The target is Toxin Doc, from the PVC group.

Target sequence: MKEPRWITPAVIHAMHEELLARFGGLSGVRDEGMLASALGSPKKSFAYKGSSLYEQAADYAVGIVKNHPFVDGNKRTGFMAAYVFLLANGKNFSTTEEAVVLQTLSLAAGEISGAEYALWLEDSCE

Starting nanobody, numbered sequentially along the chain: DVQLVESGGGLVQPGGSLRLSCAASGFTSSIRSMGWFRQAPGKEREFIGAILLSRGSTFYAVSVKGRFTISRDNSKNTLYLQMNSLRPEDTAVYYCAAKEPSYSSPPIYFHYWGQGTLVTVSS

Modelled complex:
Amino acid sequence: MKEPRWITPAVIHAMHEELLARFGGLSGVRDEGMLASALGSPKKSFAYKGSSLYEQAADYAVGIVKNHPFVDGNKRTGFMAAYVFLLANGKNFSTTEEAVVLQTLSLAAGEISGAEYALWLEDSCE
Amino acid sequence: DVQLVESGGGLVQPGGSLRLSCAASGFTSSIRSMGWFRQAPGKEREFIGAILLSRGSTFYAVSVKGRFTISRDNSKNTLYLQMNSLRPEDTAVYYCAAKEPSYSSPPIYFHYWGQGTLVTVSS
């Protein structure tokens, strides 16, 4: 199994900045340790649990959406990290904006688990 | 008309194994995934795992990953849950569920449910 292309710190910061520019919110990282953990979690999942790309994408979303490493924009940045990770690794993600909002809000509220988010991510890919 | 019927529940000792079956009938081509949930007395229904029918990919809750395995018999429209290393906290009614595509319903809901089968893990 080929190692995936991982989201780098430079990429996550660029994503976050762009999303704030488009949608508003305060800049900055609230917790650098949580951000590092969020970027590391999918790598650990790959190395130790044999996780799928979709589970790794969900790990990005969980780490950012639920643990709030940024001051603002955690939901949008968390979804975008999952989305860009899948794209960078050759998956064609396609769904409605409504589904993105509902699934990501449900994840944030603890109404669905990371496993359920991963199921939705794969169901949304060709 | 979609019907899901669970079977295989019963009493089992801690550390034991049990295999649940879910016989599905009346499926339309629109059913995308099937899954297992459980509900212990006085608790909310808990997601256990699911399989995406088109690809066979499986997903598991952290509480059961490594102990439970979902599979299906493609020829019989039957979903299985193999439960190993059972613990008293796995005692619950287990439900089979099925989900249509996102465009026909809220993407987070399973649309069809069985009536459940009781699993009791006790010495």

All structures and binding effects described here are computed, not measured.

## Leucine 52 to histidine

The first mutant changes leucine 52 to histidine in the binder's CDR2 loop, where leucine rests against target Leu119, Glu122 and Asp123. Computed binding goes down sharply. The mutant cannot be placed reliably on the target, so a preference for a nonpolar side chain is only a tentative explanation.

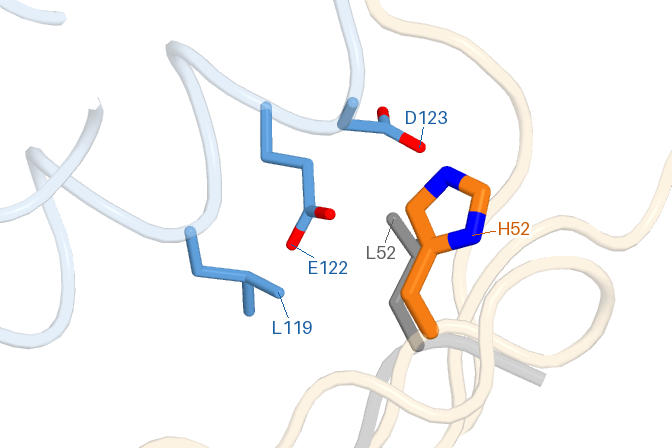
Leucine 52 to histidine, with the old side chain in gray, the new one in orange, and target Leu119, Glu122 and Asp123 in blue. Throughout, dashed lines are the polar contacts of just the one model drawn; the text counts only contacts that most of the models share.

## Phenylalanine 110 to serine

In CDR3, phenylalanine 110 to serine replaces a ring that only grazes target Leu119. The predicted effect is strongly negative, and no dependable binding geometry emerges. So light a contact hardly explains the loss; perhaps the ring supports the loop's shape.

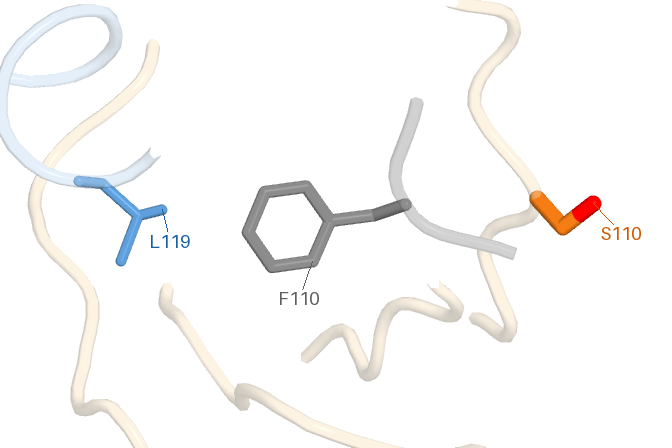
Phenylalanine 110 to serine near target Leu119, with the mutant overlaid on the earlier pose.

## Phenylalanine 59 to valine

Binder Phe59, in CDR2, lies against the target helix at Ala118, Leu119 and Glu122. Changing phenylalanine 59 to valine is computed to be unfavorable. The new contacts are uncertain, but valine is probably too small to cover the same surface.

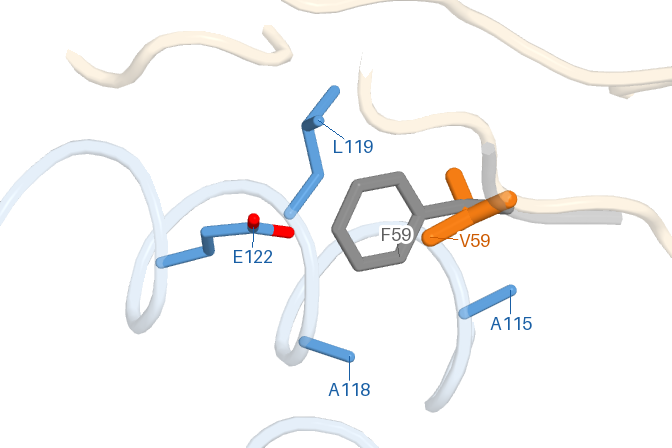
Phenylalanine 59 to valine beside target Ala115, Ala118, Leu119 and Glu122.

## Phenylalanine 59 to leucine

Phenylalanine 59 to leucine offers the same helical patch a larger aliphatic group. This substitution is predicted to destabilize the complex. No reliable arrangement is found, though the result suggests that hydrophobicity alone cannot replace a flat ring.

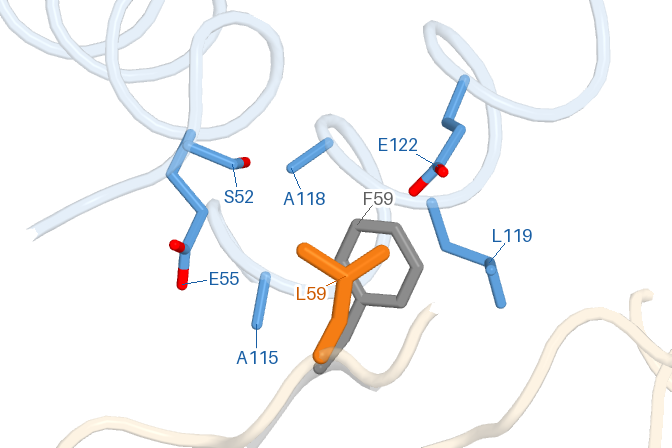
Phenylalanine 59 to leucine among target residues including Glu55, Ala118, Leu119 and Glu122.

## Lysine 99 to arginine

With the starting design still the incumbent, lysine 99 to arginine alters a CDR3 residue that has no lasting contact with the target. Computed binding goes up greatly. Arg99 forms a salt bridge with target Asp123, and binder Ile108 gains contact with target Leu119. Since the charge is unchanged, arginine's longer reach and broad guanidinium group probably make the difference. This mutant becomes the incumbent.

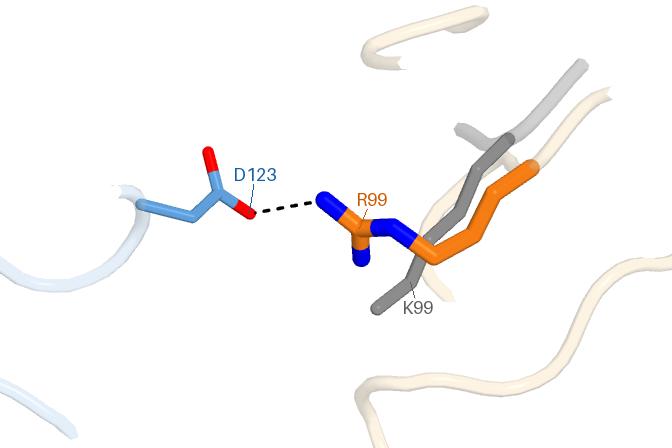
Lysine 99 to arginine with target Asp123.

## Arginine 55 to lysine

Arginine 55 to lysine makes the reverse exchange in CDR2. The arginine lies against target Glu122, forms salt bridges with it and Glu126, and hydrogen-bonds to target Tyr54 and the Cys125 backbone. The substitution is computed to be highly unfavorable. Lysine still touches Glu122 and bonds to the Glu122 and Cys125 backbones, but loses the salt bridges and the Tyr54 bond. Its amine apparently cannot serve as many partners as a guanidinium.

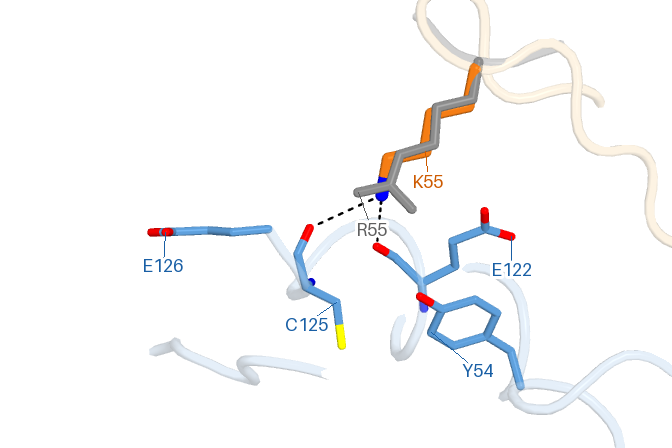
Arginine 55 to lysine with target Tyr54, Glu122, Cys125 and Glu126.

## Isoleucine 108 to lysine

In CDR3, Ile108 touches target Gln103, Leu119 and Trp120, and its backbone hydrogen-bonds to Gln103. Changing isoleucine 108 to lysine is predicted to stabilize the complex greatly.

The lysine itself finds no steady partner. Instead, binder Tyr109 settles against target Leu119 and Trp120 and hydrogen-bonds to Asp123. Binder Leu52, Lys65 and Pro107 let go of target Leu119, Glu55 and Gln103, respectively. Lysine's preference for water may rearrange the loop, bringing its neighbor into the interface. The incumbent now carries Arg99 and Lys108.

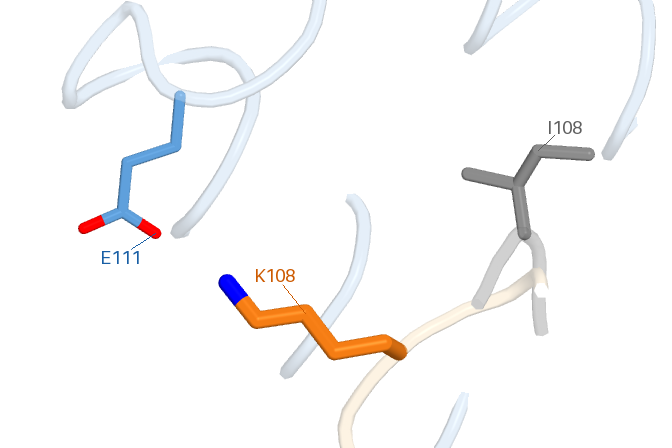
Isoleucine 108 to lysine near target Glu111, with the old binder overlaid on the new pose.

## Tyrosine 109 to glutamate

Tyrosine 109 to glutamate replaces the CDR3 ring that now covers target Leu119, Trp120 and Asp123 and hydrogen-bonds to the aspartate. Computed binding falls steeply, leaving the binder's placement uncertain. Glutamate probably sacrifices the nonpolar packing while bringing a like charge toward Asp123.

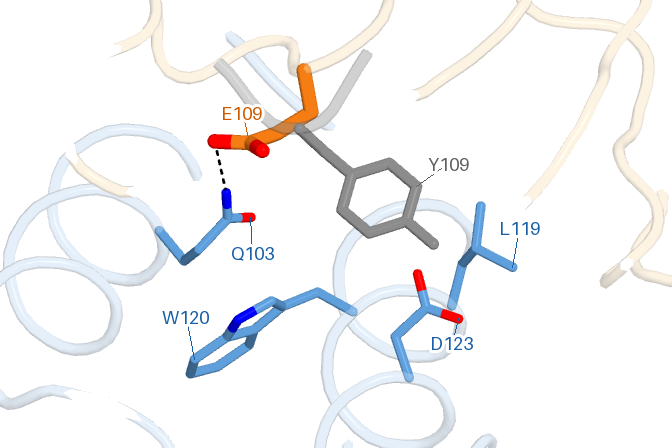
Tyrosine 109 to glutamate with target Gln103, Leu119, Trp120 and Asp123.

## Phenylalanine 59 to tyrosine

Phenylalanine 59 to tyrosine adds a hydroxyl to the binder ring lying on target Ala118, Leu119 and Glu122. The predicted effect is positive. Tyr59 contacts target Glu55, Ala118 and Leu119 and hydrogen-bonds to Glu122, while binder Arg55 gains a bond to the target's Glu126 backbone. A ring with a polar tip seems well suited to a nonpolar patch edged by acids. Tyr59 joins Arg99 and Lys108 in the incumbent.

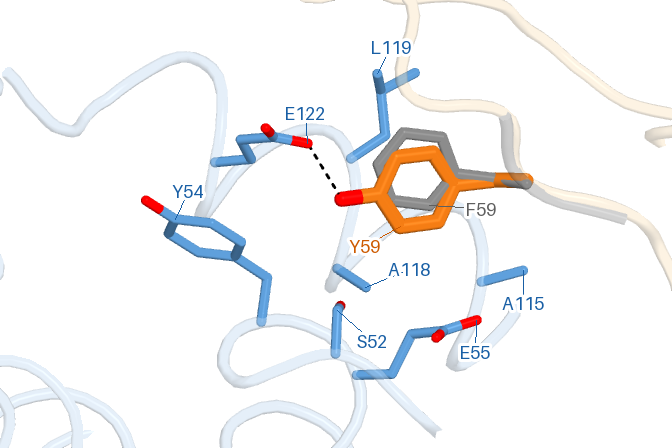
Phenylalanine 59 to tyrosine among target residues including Glu55, Ala118, Leu119 and Glu122.

## Leucine 52 to lysine

The incumbent's Leu52 sits against target Glu122 and Asp123. Changing leucine 52 to lysine is computed to be very unfavorable. Lysine touches target Leu119 and Glu122 and forms salt bridges with Asp123 and Glu126, and binder Tyr59 reaches target Tyr54. However, binder Arg32 leaves Asp123 for Glu126, while binder Arg55 loses its bond to target Cys125 and approaches the like charge of target Lys91. The new salt bridges seem to come at the expense of an established network.

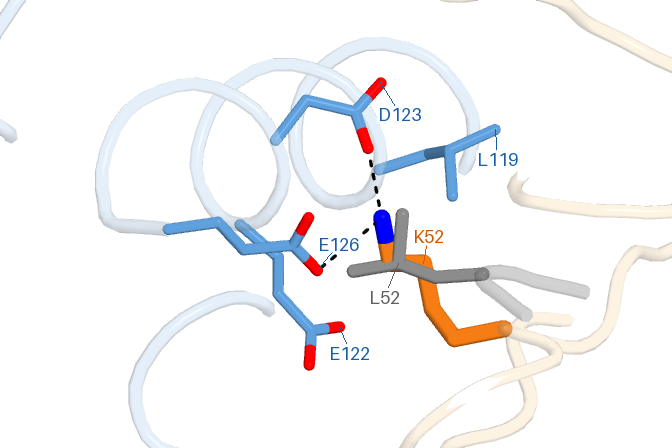
Leucine 52 to lysine with target Leu119, Glu122, Asp123 and Glu126.

## Tyrosine 59 to aspartate

Tyrosine 59 to aspartate changes the binder residue that spans target Glu55, Ala118 and Leu119 and bonds to Glu122. A large destabilization is predicted. There is no trustworthy model of the contacts, but a short acid would plausibly lose the packing and repel both glutamates.

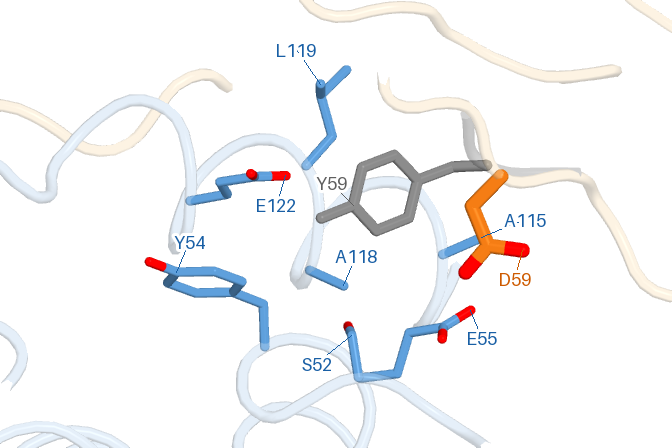
Tyrosine 59 to aspartate, overlaid on the earlier pose, near target residues including Glu55, Ala118, Leu119 and Glu122.

## Tyrosine 109 to arginine

Tyrosine 109 to arginine puts a positive charge where the binder meets target Leu119, Trp120 and Asp123. Computed binding goes down. Arginine makes no persistent contact, and binder Phe110 loses Leu119, although binder Lys65 pairs with target Glu55 and the binder's Ser102 backbone bonds to Asp123. With either charge disfavored, tyrosine's packing and hydrogen bond are probably what count.

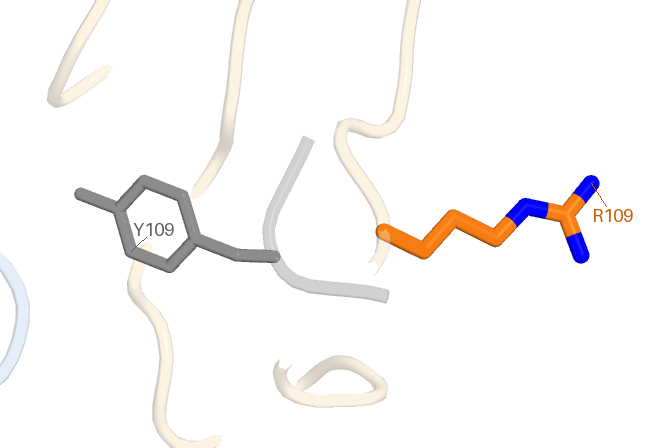
Tyrosine 109 to arginine, with the old binder overlaid on the new pose and no target residue near enough to draw.

## Arginine 32 to tyrosine

In CDR1, Arg32 holds target Asp123 through a salt bridge and a hydrogen bond to its backbone. For arginine 32 to tyrosine, the predicted effect is strongly negative. Tyrosine still touches and hydrogen-bonds to Asp123, but the salt bridge disappears, as does binder Arg55's bond to the target's Glu126 backbone. Positive charge appears to matter here.

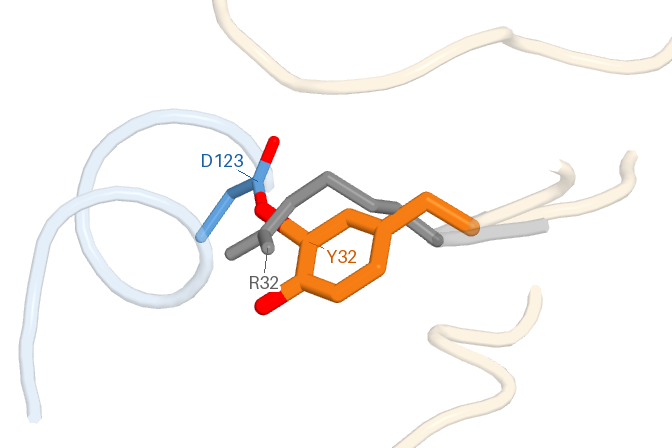
Arginine 32 to tyrosine with target Asp123.

## Tyrosine 59 to isoleucine

Tyrosine 59 to isoleucine places a branched hydrocarbon where the binder's ring meets target Glu55, Ala118, Leu119 and Glu122. Computed binding drops markedly. Isoleucine touches target Glu55, Ala115, Ala118 and Leu119, and binder Phe47, Ala50 and Leu52 close in on Leu119, but the Glu122 hydrogen bond is gone. The added packing apparently cannot compensate for the ring and hydroxyl.

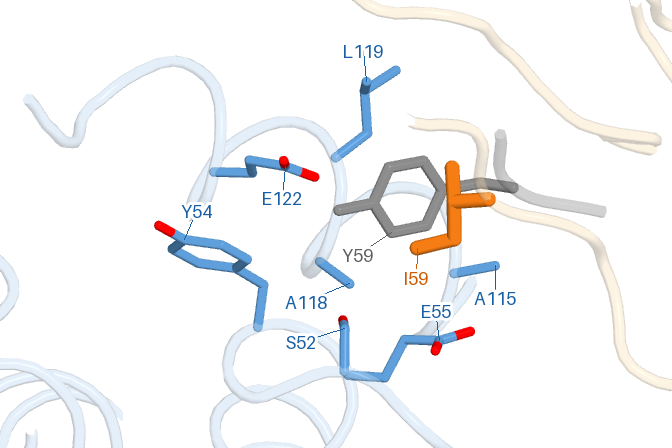
Tyrosine 59 to isoleucine among target residues including Glu55, Ala115, Ala118, Leu119 and Glu122.

## Serine 105 to histidine

Serine 105 to histidine enlarges a CDR3 residue that just brushes target Glu98. The substitution is predicted to destabilize the complex severely. Histidine finds no stable partner, and binder Tyr109 loses its packing against target Leu119 and Trp120 and its bond to Asp123. Binder Lys65 and Pro107 regain target Glu55 and Gln103, suggesting that the loop slips back toward its earlier arrangement.

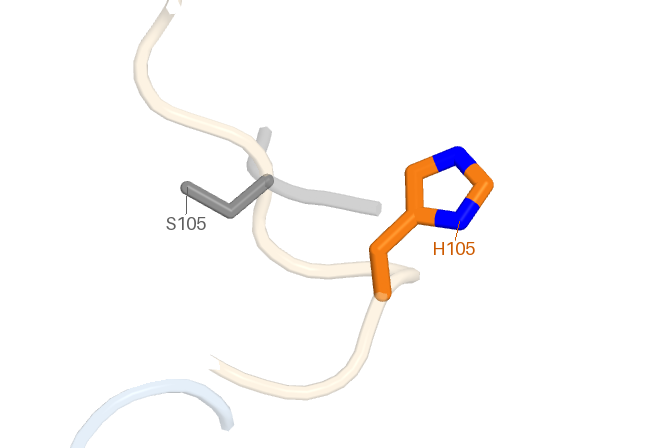
Serine 105 to histidine, with the old binder overlaid on the new pose and no target residue within drawing range.

## Arginine 55 to phenylalanine

Arginine 55 to phenylalanine replaces the binder side chain linking target Tyr54, Glu122 and the backbones of Cys125 and Glu126. This is computed to be highly unfavorable. The ring keeps only the packing against Glu122, while binder Ala50 gains contact with target Leu119. As with lysine, losing arginine's polar network is the likely cause.

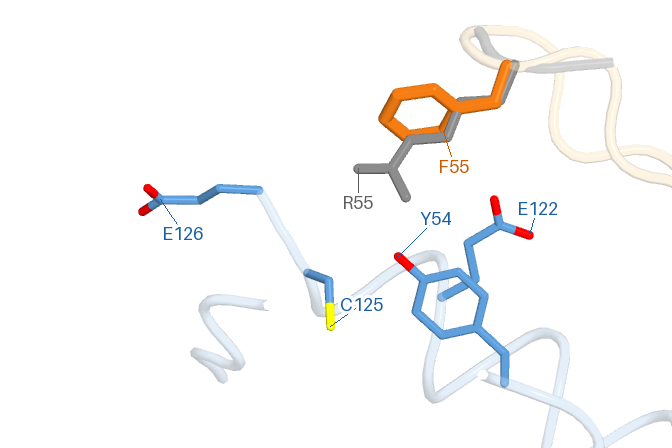
Arginine 55 to phenylalanine with target Tyr54, Glu122, Cys125 and Glu126.

## What the predictions favor

The best design combines lysine 99 to arginine, isoleucine 108 to lysine and phenylalanine 59 to tyrosine. Its computed binding is far better than the starting design's, and its interface is modelled with confidence.

Final sequence: DVQLVESGGGLVQPGGSLRLSCAASGFTSSIRSMGWFRQAPGKEREFIGAILLSRGSTYYAVSVKGRFTISRDNSKNTLYLQMNSLRPEDTAVYYCAAREPSYSSPPKYFHYWGQGTLVTVSS

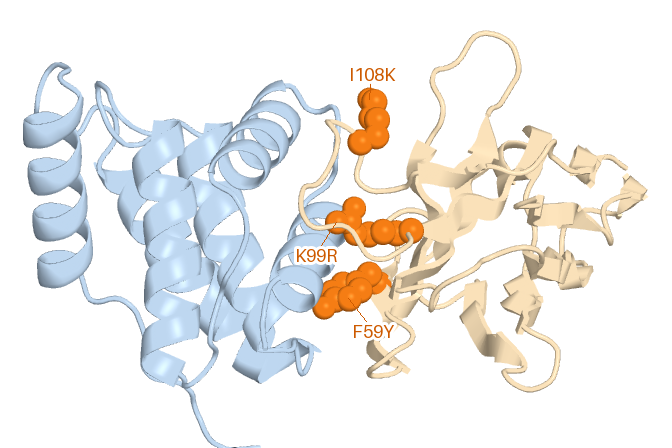
The final complex, with the target pale blue, the binder pale orange and the substituted side chains as orange spheres.

The predictions favor a binder that covers the target helix from Ala118 to Asp123, pairing aromatic packing with well-placed positive charge. Tyrosines at binder positions 59 and 109 both cover target Leu119 and hydrogen-bond to Glu122 and Asp123, respectively. Arginines at binder positions 32 and 99 pair with target Asp123, while an arginine at 55 engages Glu122 and the end of the target chain.

In supporting roles, the binder fares best with leucine at 52, phenylalanine at 110, a small serine at 105 and lysine at 108, the last two probably letting Tyr109 reach the helix. The predictions argue against aliphatic or acidic residues at 59, either charge at 109, histidine or lysine at 52, and replacing the interface arginines. Even on this acidic surface, a new salt bridge is not expected to help if it displaces the ones already there.